User: The target is a glyoxalase/fosfomycin resistance/dioxygenase domain-containing protein from Pseudomonadota.

Target sequence: MDQVLALRPFVPAKDFALSKRFYQAIGFRLTWEEAPVAMLKLGSFSFILQDFYEPALAEHFMLQLLVRDVERYWEEIDVAALMIDFAIKPPQAPAIQPWGLKVGFLSDPSGVLWHVAEAPF

Starting minibinder: GRKKILLYESNGKIFWLASNKETRRIFLFLKDGKTVTPIWEAYSKKDLKEFEKNLKKAIKIAKKIAKEKGFKLNLEKLR

Here is the predicted structure of the unmutated complex.
């Protein structure tokens, strides 16, 4: 399967500019932009932010960010600053979930939910 | 811009007031271990005069919360 180069979700944005700043604040780099879309990359992971918003879509949209040390990542993103700068729902700090992973829950400004999960390996 | 006033730090707990004039938001945050909880917040929808009033309110509420939780606040940083 050497032909596959990436798999990229299209993530909705209620306020496109605000969402771009939010993702840069949590470590993503804006690598390319041509309205109404922008490419965001962190490590080998990337997604496409789209200037499109439907509440039912955004508020049920979930993604997982798998990290080596979720406690360290959580400290680095400064969740208090995120709440005050981006008016997001209060993040839930990393804790062991019923399915066995240590997960922090982080909503973006549009209601998209990220599972920031610690790798079990 | 964003301002942060440390009100209490002891025994693995950190309590602070944070504000951002641009977003017109004010928070009283409590960090207990790794958990950061916004135990009080205000959004100043109308103008910056409302924002200044909410800053004064935040200080009053911070004193109330400190009394309830037994925190001895560092009030010298409230300016």
């Amino acid at each position: 399967m050497d032909q596959v180069l990436a798999l990229r979700p299209f993530v909705p944005a209620k306020d496109f500019a605000l969402s771009k700043r939010f993702y840069q604040a949590i470590g993503f780099r804006l690598t390319w932009e041509e309205a109404p879309v922008a490419m965001l990359k962190l490590g080998s992971f990337s997604f496409i932010l789209q200037d499109f918003y439907e509440p039912a879509l955004a508020e049920h949209f979930m993604l997982q960010l798998l990290v080596r040390d979720v406690e360290r990542y959580w400290e680095e993103i400064d969740v208090a600053a995120l709440m005050i700068d981006f008016a997001i729902k209060p993040p839930q700090a990393p804790a062991i979930q019923p399915w066995g992973l240590k997960v922090g829950f982080l909503s973006d400004p549009s209601g998209v939910l990220w599972h920031v999960a610690e790798a079990p390996f | 811009g964003r301002k942060k006033i440390l009100l209490y730090e002891s025994n693995g707990k950190i309590f602070w007031l944070a504000s951002n004039k641009e977003t017109r938001r004010i928070f009283l945050f409590l960090k207990d271990g790794k958990t950061v909880t916004p135990i009080w917040e205000a959004y100043s929808k109308k103008d910056l005069k409302e924002f200044e009033k909410n800053l004064k309110k935040a200080i009053k509420i911070a004193k109330k919360i400190a009394k309830e939780k037994g925190f001895k606040l560092n009030l010298e940083k409230l300016r």

All structures and binding effects here are computed estimates, presumably reasonable but unmeasured.

Binder loop residue K34 rests against target E71, and binder V36 against target V79. Is the K34N/V36S variant a weaker or stronger partner?

Expert: Weaker, by prediction, so the start remains the parent sequence. The variant has no reliable placement on the target. The small polar replacements probably offer its helices too little nonpolar surface, though neither mutation is isolated.

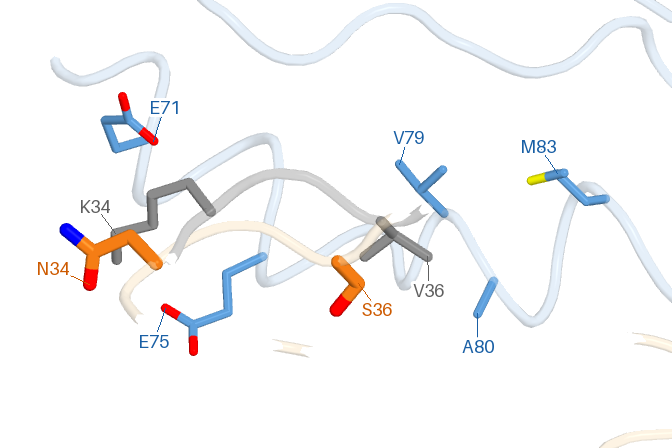
K34N and V36S near target E71, E75, V79, A80 and M83, with old side chains gray, new ones orange and target residues blue. The close-ups each come from a single predicted structure, whose polar contacts are dashed; some don't hold up in repeat predictions, and the text doesn't count them.

User: On the binder's third strand, F27 touches target M83 and I84, and F29 touches target A80 and M83. Is F27M/F29Q a better binder than the parent sequence?

Expert: Yes, it is predicted to be better, and both mutations carry forward. M27 keeps both contacts, while Q29 leaves M83 but touches A80 and hydrogen-bonds to its backbone. Binder R2 gains target A81 and I84, binder V36 gains M83, and binder N20 loses I84. Flexible side chains may let the sheet settle more closely, but neither mutation can take sole credit.

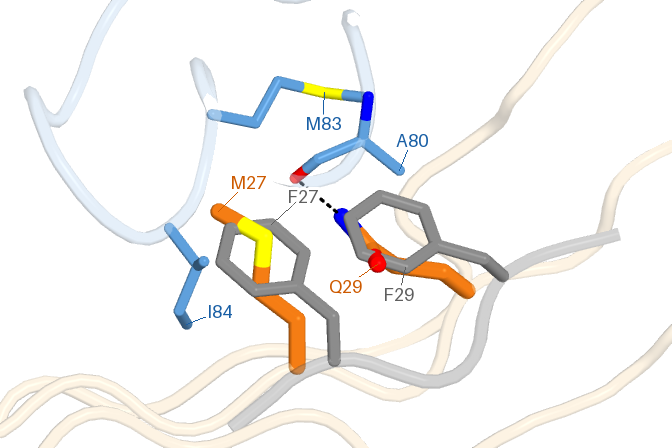
F27M and F29Q beside target A80, M83 and I84.

User: Binder S19 grazes target I84, its strand neighbor N20 hydrogen-bonds to target D85, and binder K31 now has no lasting contact. Explain whether S19N/N20Y/K31M gains or loses affinity.

Expert: It loses a great deal of predicted affinity and is dropped. No dependable complex emerges. A bulky tyrosine may disrupt the bond to D85, although the other mutations could contribute.

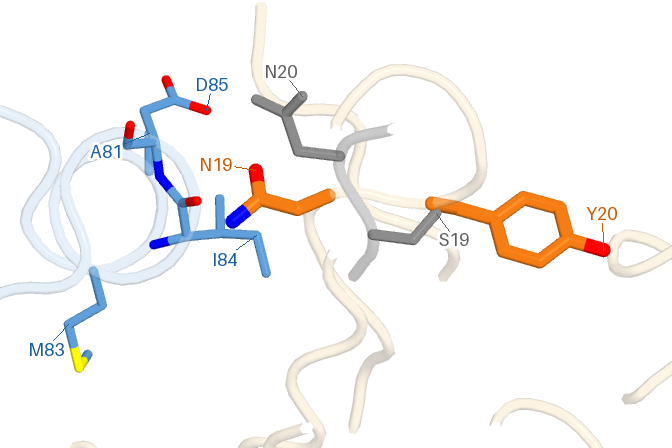
N20Y and S19N overlaid on the parent sequence's pose, near target A81, M83, I84 and D85.

User: E9, on the binder's first strand, makes no regular contact, while Q29 touches target A80 and bonds to its backbone. Would E9K/Q29F be a stronger or weaker candidate?

Expert: Weaker, the predictions suggest, so the parent sequence stays. F29 meets target A80 and M83, K9 stays uninvolved, and binder R2 stops packing against target A81 and I84. The lost hydrogen bond may matter, but so may the charge reversal.

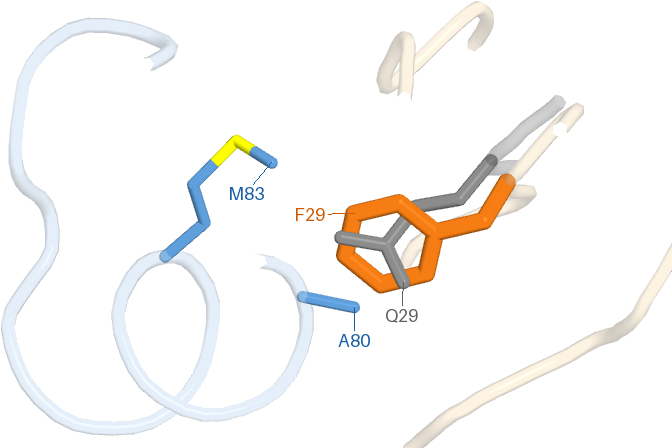
Q29F beside target A80 and M83.

User: In the binder's sheet, R2 lies against target A81, I84 and D85 and forms a salt bridge with D85. Binder W16 touches target A80, and binder R25 touches target A87. How would R2K/W16H/R25Q change engagement?

Expert: It sharply weakens modelled engagement, leaving no trustworthy pose, and is discarded. All three side chains shrink, so lost reach and packing are plausible causes.

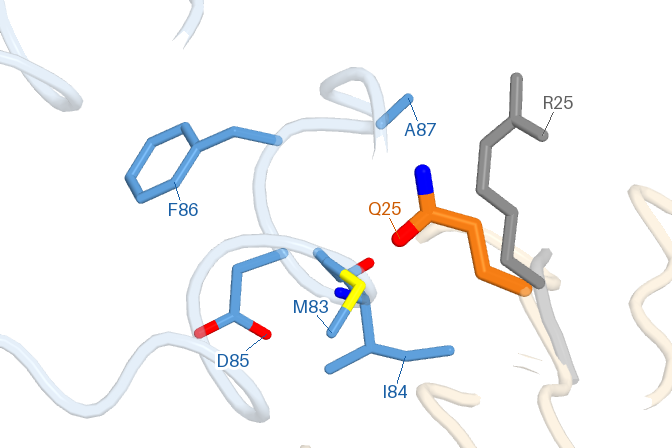
R25Q overlaid on the parent sequence's pose, with target M83 through A87.

User: Binder R25, on the third strand, contacts A87 in a target loop. Is the R25M variant a weaker or stronger partner?

Expert: Weaker, as computed, so R25 stays. M25 touches target I84 as well as A87, and binder A18 also gains I84, so the contacts don't explain the loss. Arginine's positive charge may suit the surroundings of the acidic target D85.

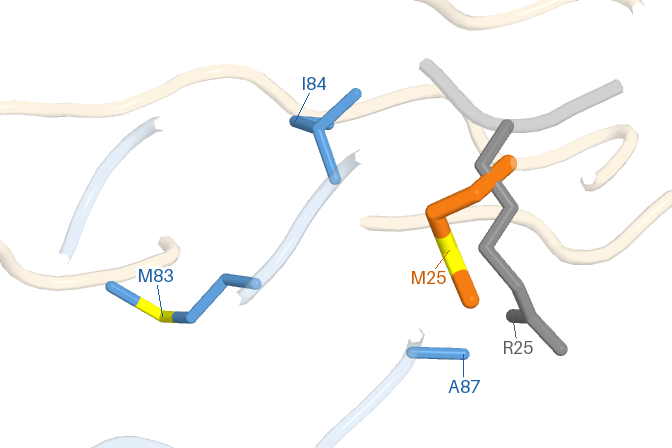
R25M beside target M83, I84 and A87.

User: Binder R2 pairs with target D85 and touches A81 and I84, while binder A18 only brushes I84. Is R2G/A18W a better binder than the parent sequence?

Expert: No, it is predicted to be far poorer and is set aside. Its binding position is uncertain. Glycine cannot form the salt bridge, and tryptophan may crowd I84; either could be responsible.

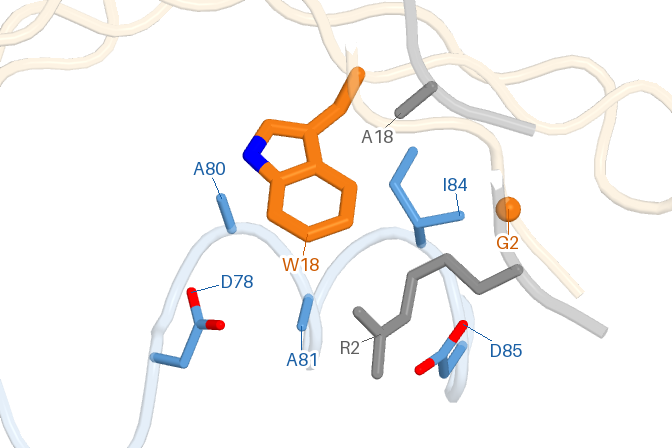
R2G and A18W near target D78, A80, A81, I84 and D85.

User: Binder K34 now both rests against target E71 and forms a salt bridge with it. Explain whether K34L gains or loses affinity.

Expert: It gains substantially in predicted affinity and becomes the parent sequence. L34 nestles against target E71 and E75. Glutamates have nonpolar stems beneath their charged tips, and covering these is probably worth more than an exposed salt bridge, which competes with water.

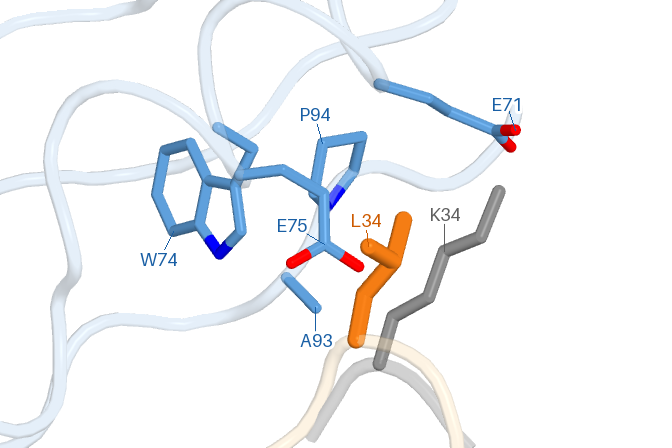
K34L with target E71, W74, E75, A93 and P94.

User: In this parent sequence, binder R25 touches target I84 and A87. Would R25L be a stronger or weaker candidate?

Expert: Much weaker in the predictions, with no convincing placement, so R25 remains. Leucine lacks arginine's charge and is also shorter and branched, which may explain why it fares badly despite the nonpolar neighbors.

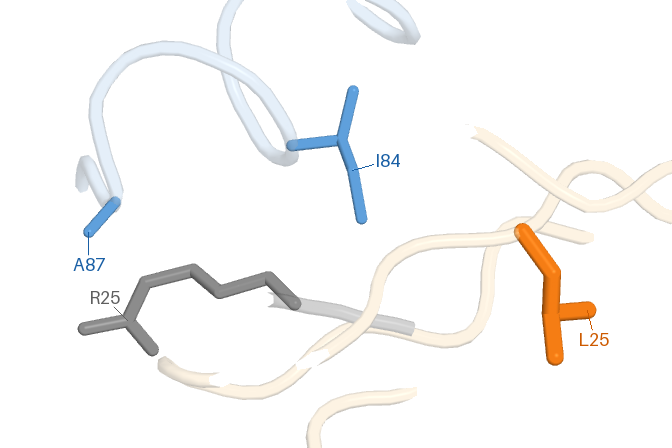
R25L overlaid on the parent sequence's pose, beside target I84 and A87.

User: Binder T23 hydrogen-bonds to the backbone of target I84 and touches D85. Binder I26 skims I84, and binder L34 covers target E71 and E75. How would T23Y/I26W/L34N change engagement?

Expert: It greatly weakens predicted engagement and is not kept. Y23 still touches D85 but hydrogen-bonds to target R21 instead of I84. W26 hardly reaches I84, and N34 exchanges packing for a hydrogen bond to E71. The new bonds probably fail to repay the lost backbone bond and leucine packing.

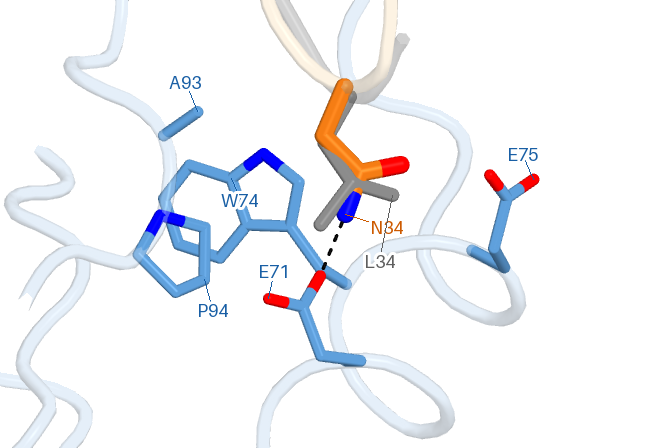
L34N with target E71, W74, E75, A93 and P94.

User: Binder R2 touches target A81 and pairs with D85, while binder R25 lies against target I84 and A87. Is the R2M/R25A variant a weaker or stronger partner?

Expert: Far weaker, as modelled, so both arginines stay. No reliable complex forms. Removing two positive charges near D85, including its salt-bridge partner, is a likely cause, and alanine also offers little packing.

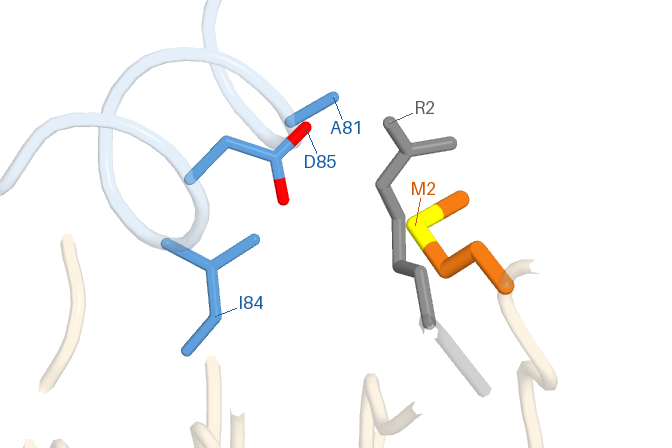
R2M overlaid on the parent sequence's pose, near target A81, I84 and D85.

User: Those arginines have the same contacts, and binder N20 hydrogen-bonds to target D85. Is R2K/N20V/R25K a better binder than the parent sequence?

Expert: No, it is expected to be much poorer and is dropped. Although charge is conserved, there is no credible pose. Valine's side chain cannot bond to D85, and lysine lacks arginine's broad hydrogen-bonding tip, so either kind of change could matter.

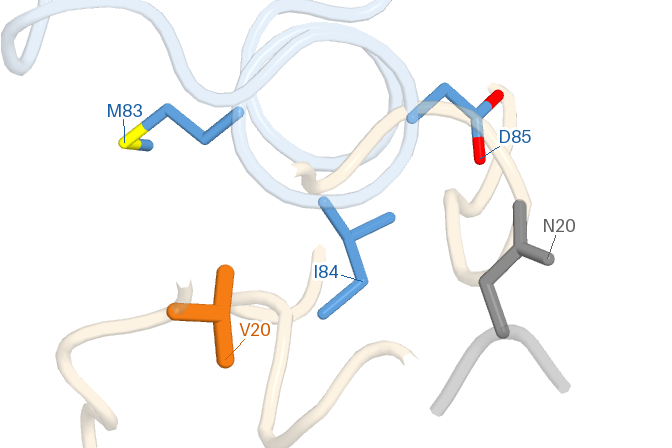
N20V overlaid on the parent sequence's pose, near target M83, I84 and D85.

User: Binder loop residue T23 bonds to the backbone of target I84 and leans on D85. Explain whether T23A gains or loses affinity.

Expert: It loses predicted affinity heavily, with no settled pose, so T23 stays. This lone mutation removes a hydroxyl and a methyl group, suggesting that threonine's hydrogen bond and fit anchor the binder at the end of the target helix.

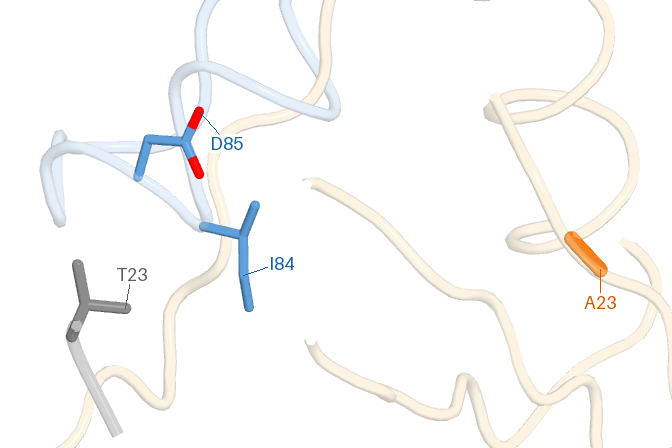
T23A overlaid on the parent sequence's pose, beside target I84 and D85.

User: K4, on the binder's first strand, has no consistent contact. Binder W16 and Q29 both touch target A80, and Q29 bonds to its backbone. Would K4M/W16E/Q29F be a stronger or weaker candidate?

Expert: Stronger, by prediction, and all three mutations join the parent sequence. M4 reaches A80, E16 only grazes it, and F29 covers target A80 and M83. Binder L34 also gains target W74. Methionine may take over tryptophan's nonpolar role. Q29F also appears in the weaker E9K variant, so its value may depend on its neighbors, or the other mutations may decide both outcomes.

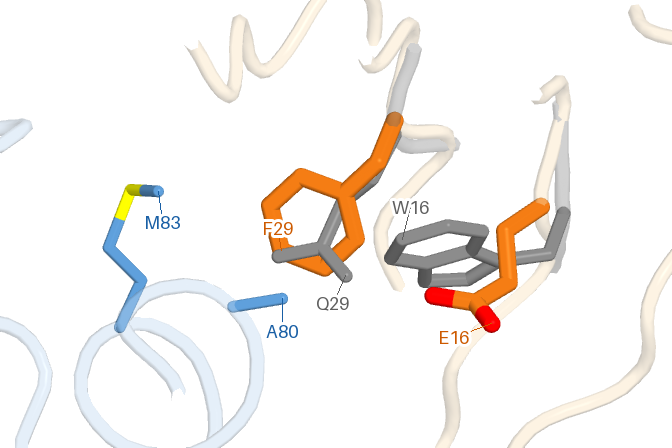
Q29F and W16E beside target A80 and M83.

User: E16, on the binder's second strand, scarcely meets target A80. How would E16Q change engagement?

Expert: It weakens computed engagement, so E16 is retained. Q16 has no persistent contact, a difference too small to explain the result. The negative charge might help the binder's own lysine- and arginine-rich sheet.

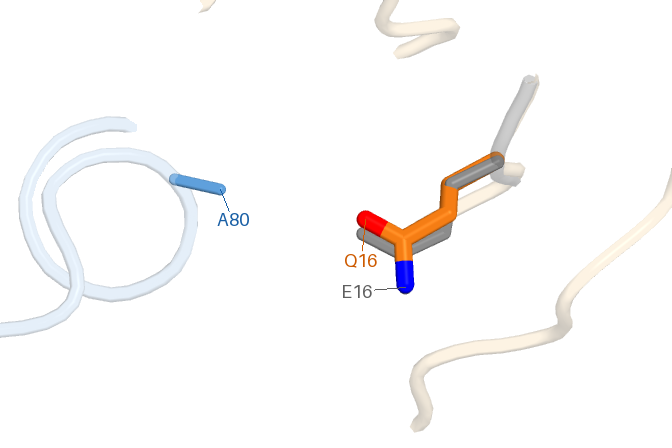
E16Q near target A80.

User: Binder L48, in a helix, and binder E76, in a loop, make no sustained target contact. Is the L48Q/E76D variant a weaker or stronger partner?

Expert: Weaker, the predictions indicate, so neither mutation is kept. The new residues don't engage the target either, so contacts offer no explanation. Losing leucine might loosen the binder's own fold.

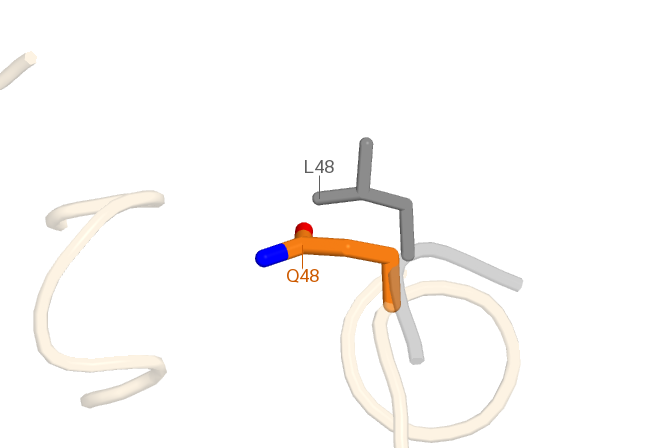
L48Q, with no target residue close enough to be drawn.

User: Which design is best overall?

Expert: The one carrying K4M, W16E, F27M and K34L, with F29 restored. It is predicted to bind far better than the start, with a confidently modelled interface.

Final sequence: GRKMILLYESNGKIFELASNKETRRIMLFLKDGLTVTPIWEAYSKKDLKEFEKNLKKAIKIAKKIAKEKGFKLNLEKLR

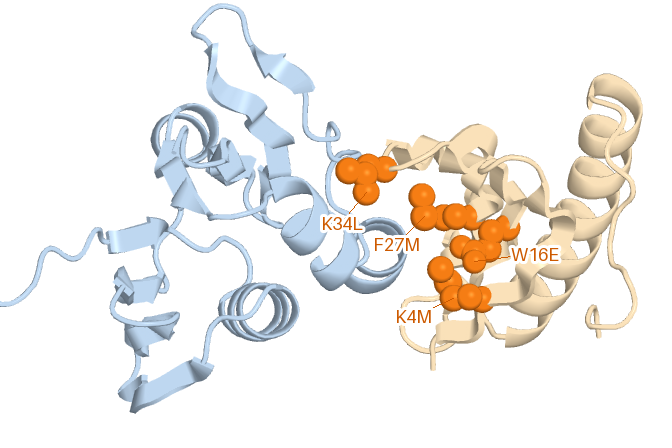
The final complex, with the target pale blue, the binder pale orange and side chains that differ from the start as orange spheres.

User: What does this target want from a binder?

Expert: The predictions favor a nonpolar sheet face over target V79, A80, M83 and I84, supplied by binder M4, M27, F29, V36 and P38, with P38 also reaching target P90. At binder position 34 they favor leucine over lysine, lying against target E71, W74 and E75. At binder position 16, alongside M4 and F29, glutamate does better than glutamine.

Around target I84 and D85 they favor specific polar groups: binder R2 for the salt bridge, N20 for a hydrogen bond to D85, and T23 for one to the I84 backbone, with binder R25 beside target A87. Single mutations support T23 and R25, whereas the case for R2 and N20 rests on contacts and combined mutations.

The predictions argue against removing the T23 hydroxyl or making R25 nonpolar. More tentatively, they also disfavor swapping these arginines for lysine, adding large aromatics at binder positions 18, 20 or 23, and placing small polar residues at 34 and 36.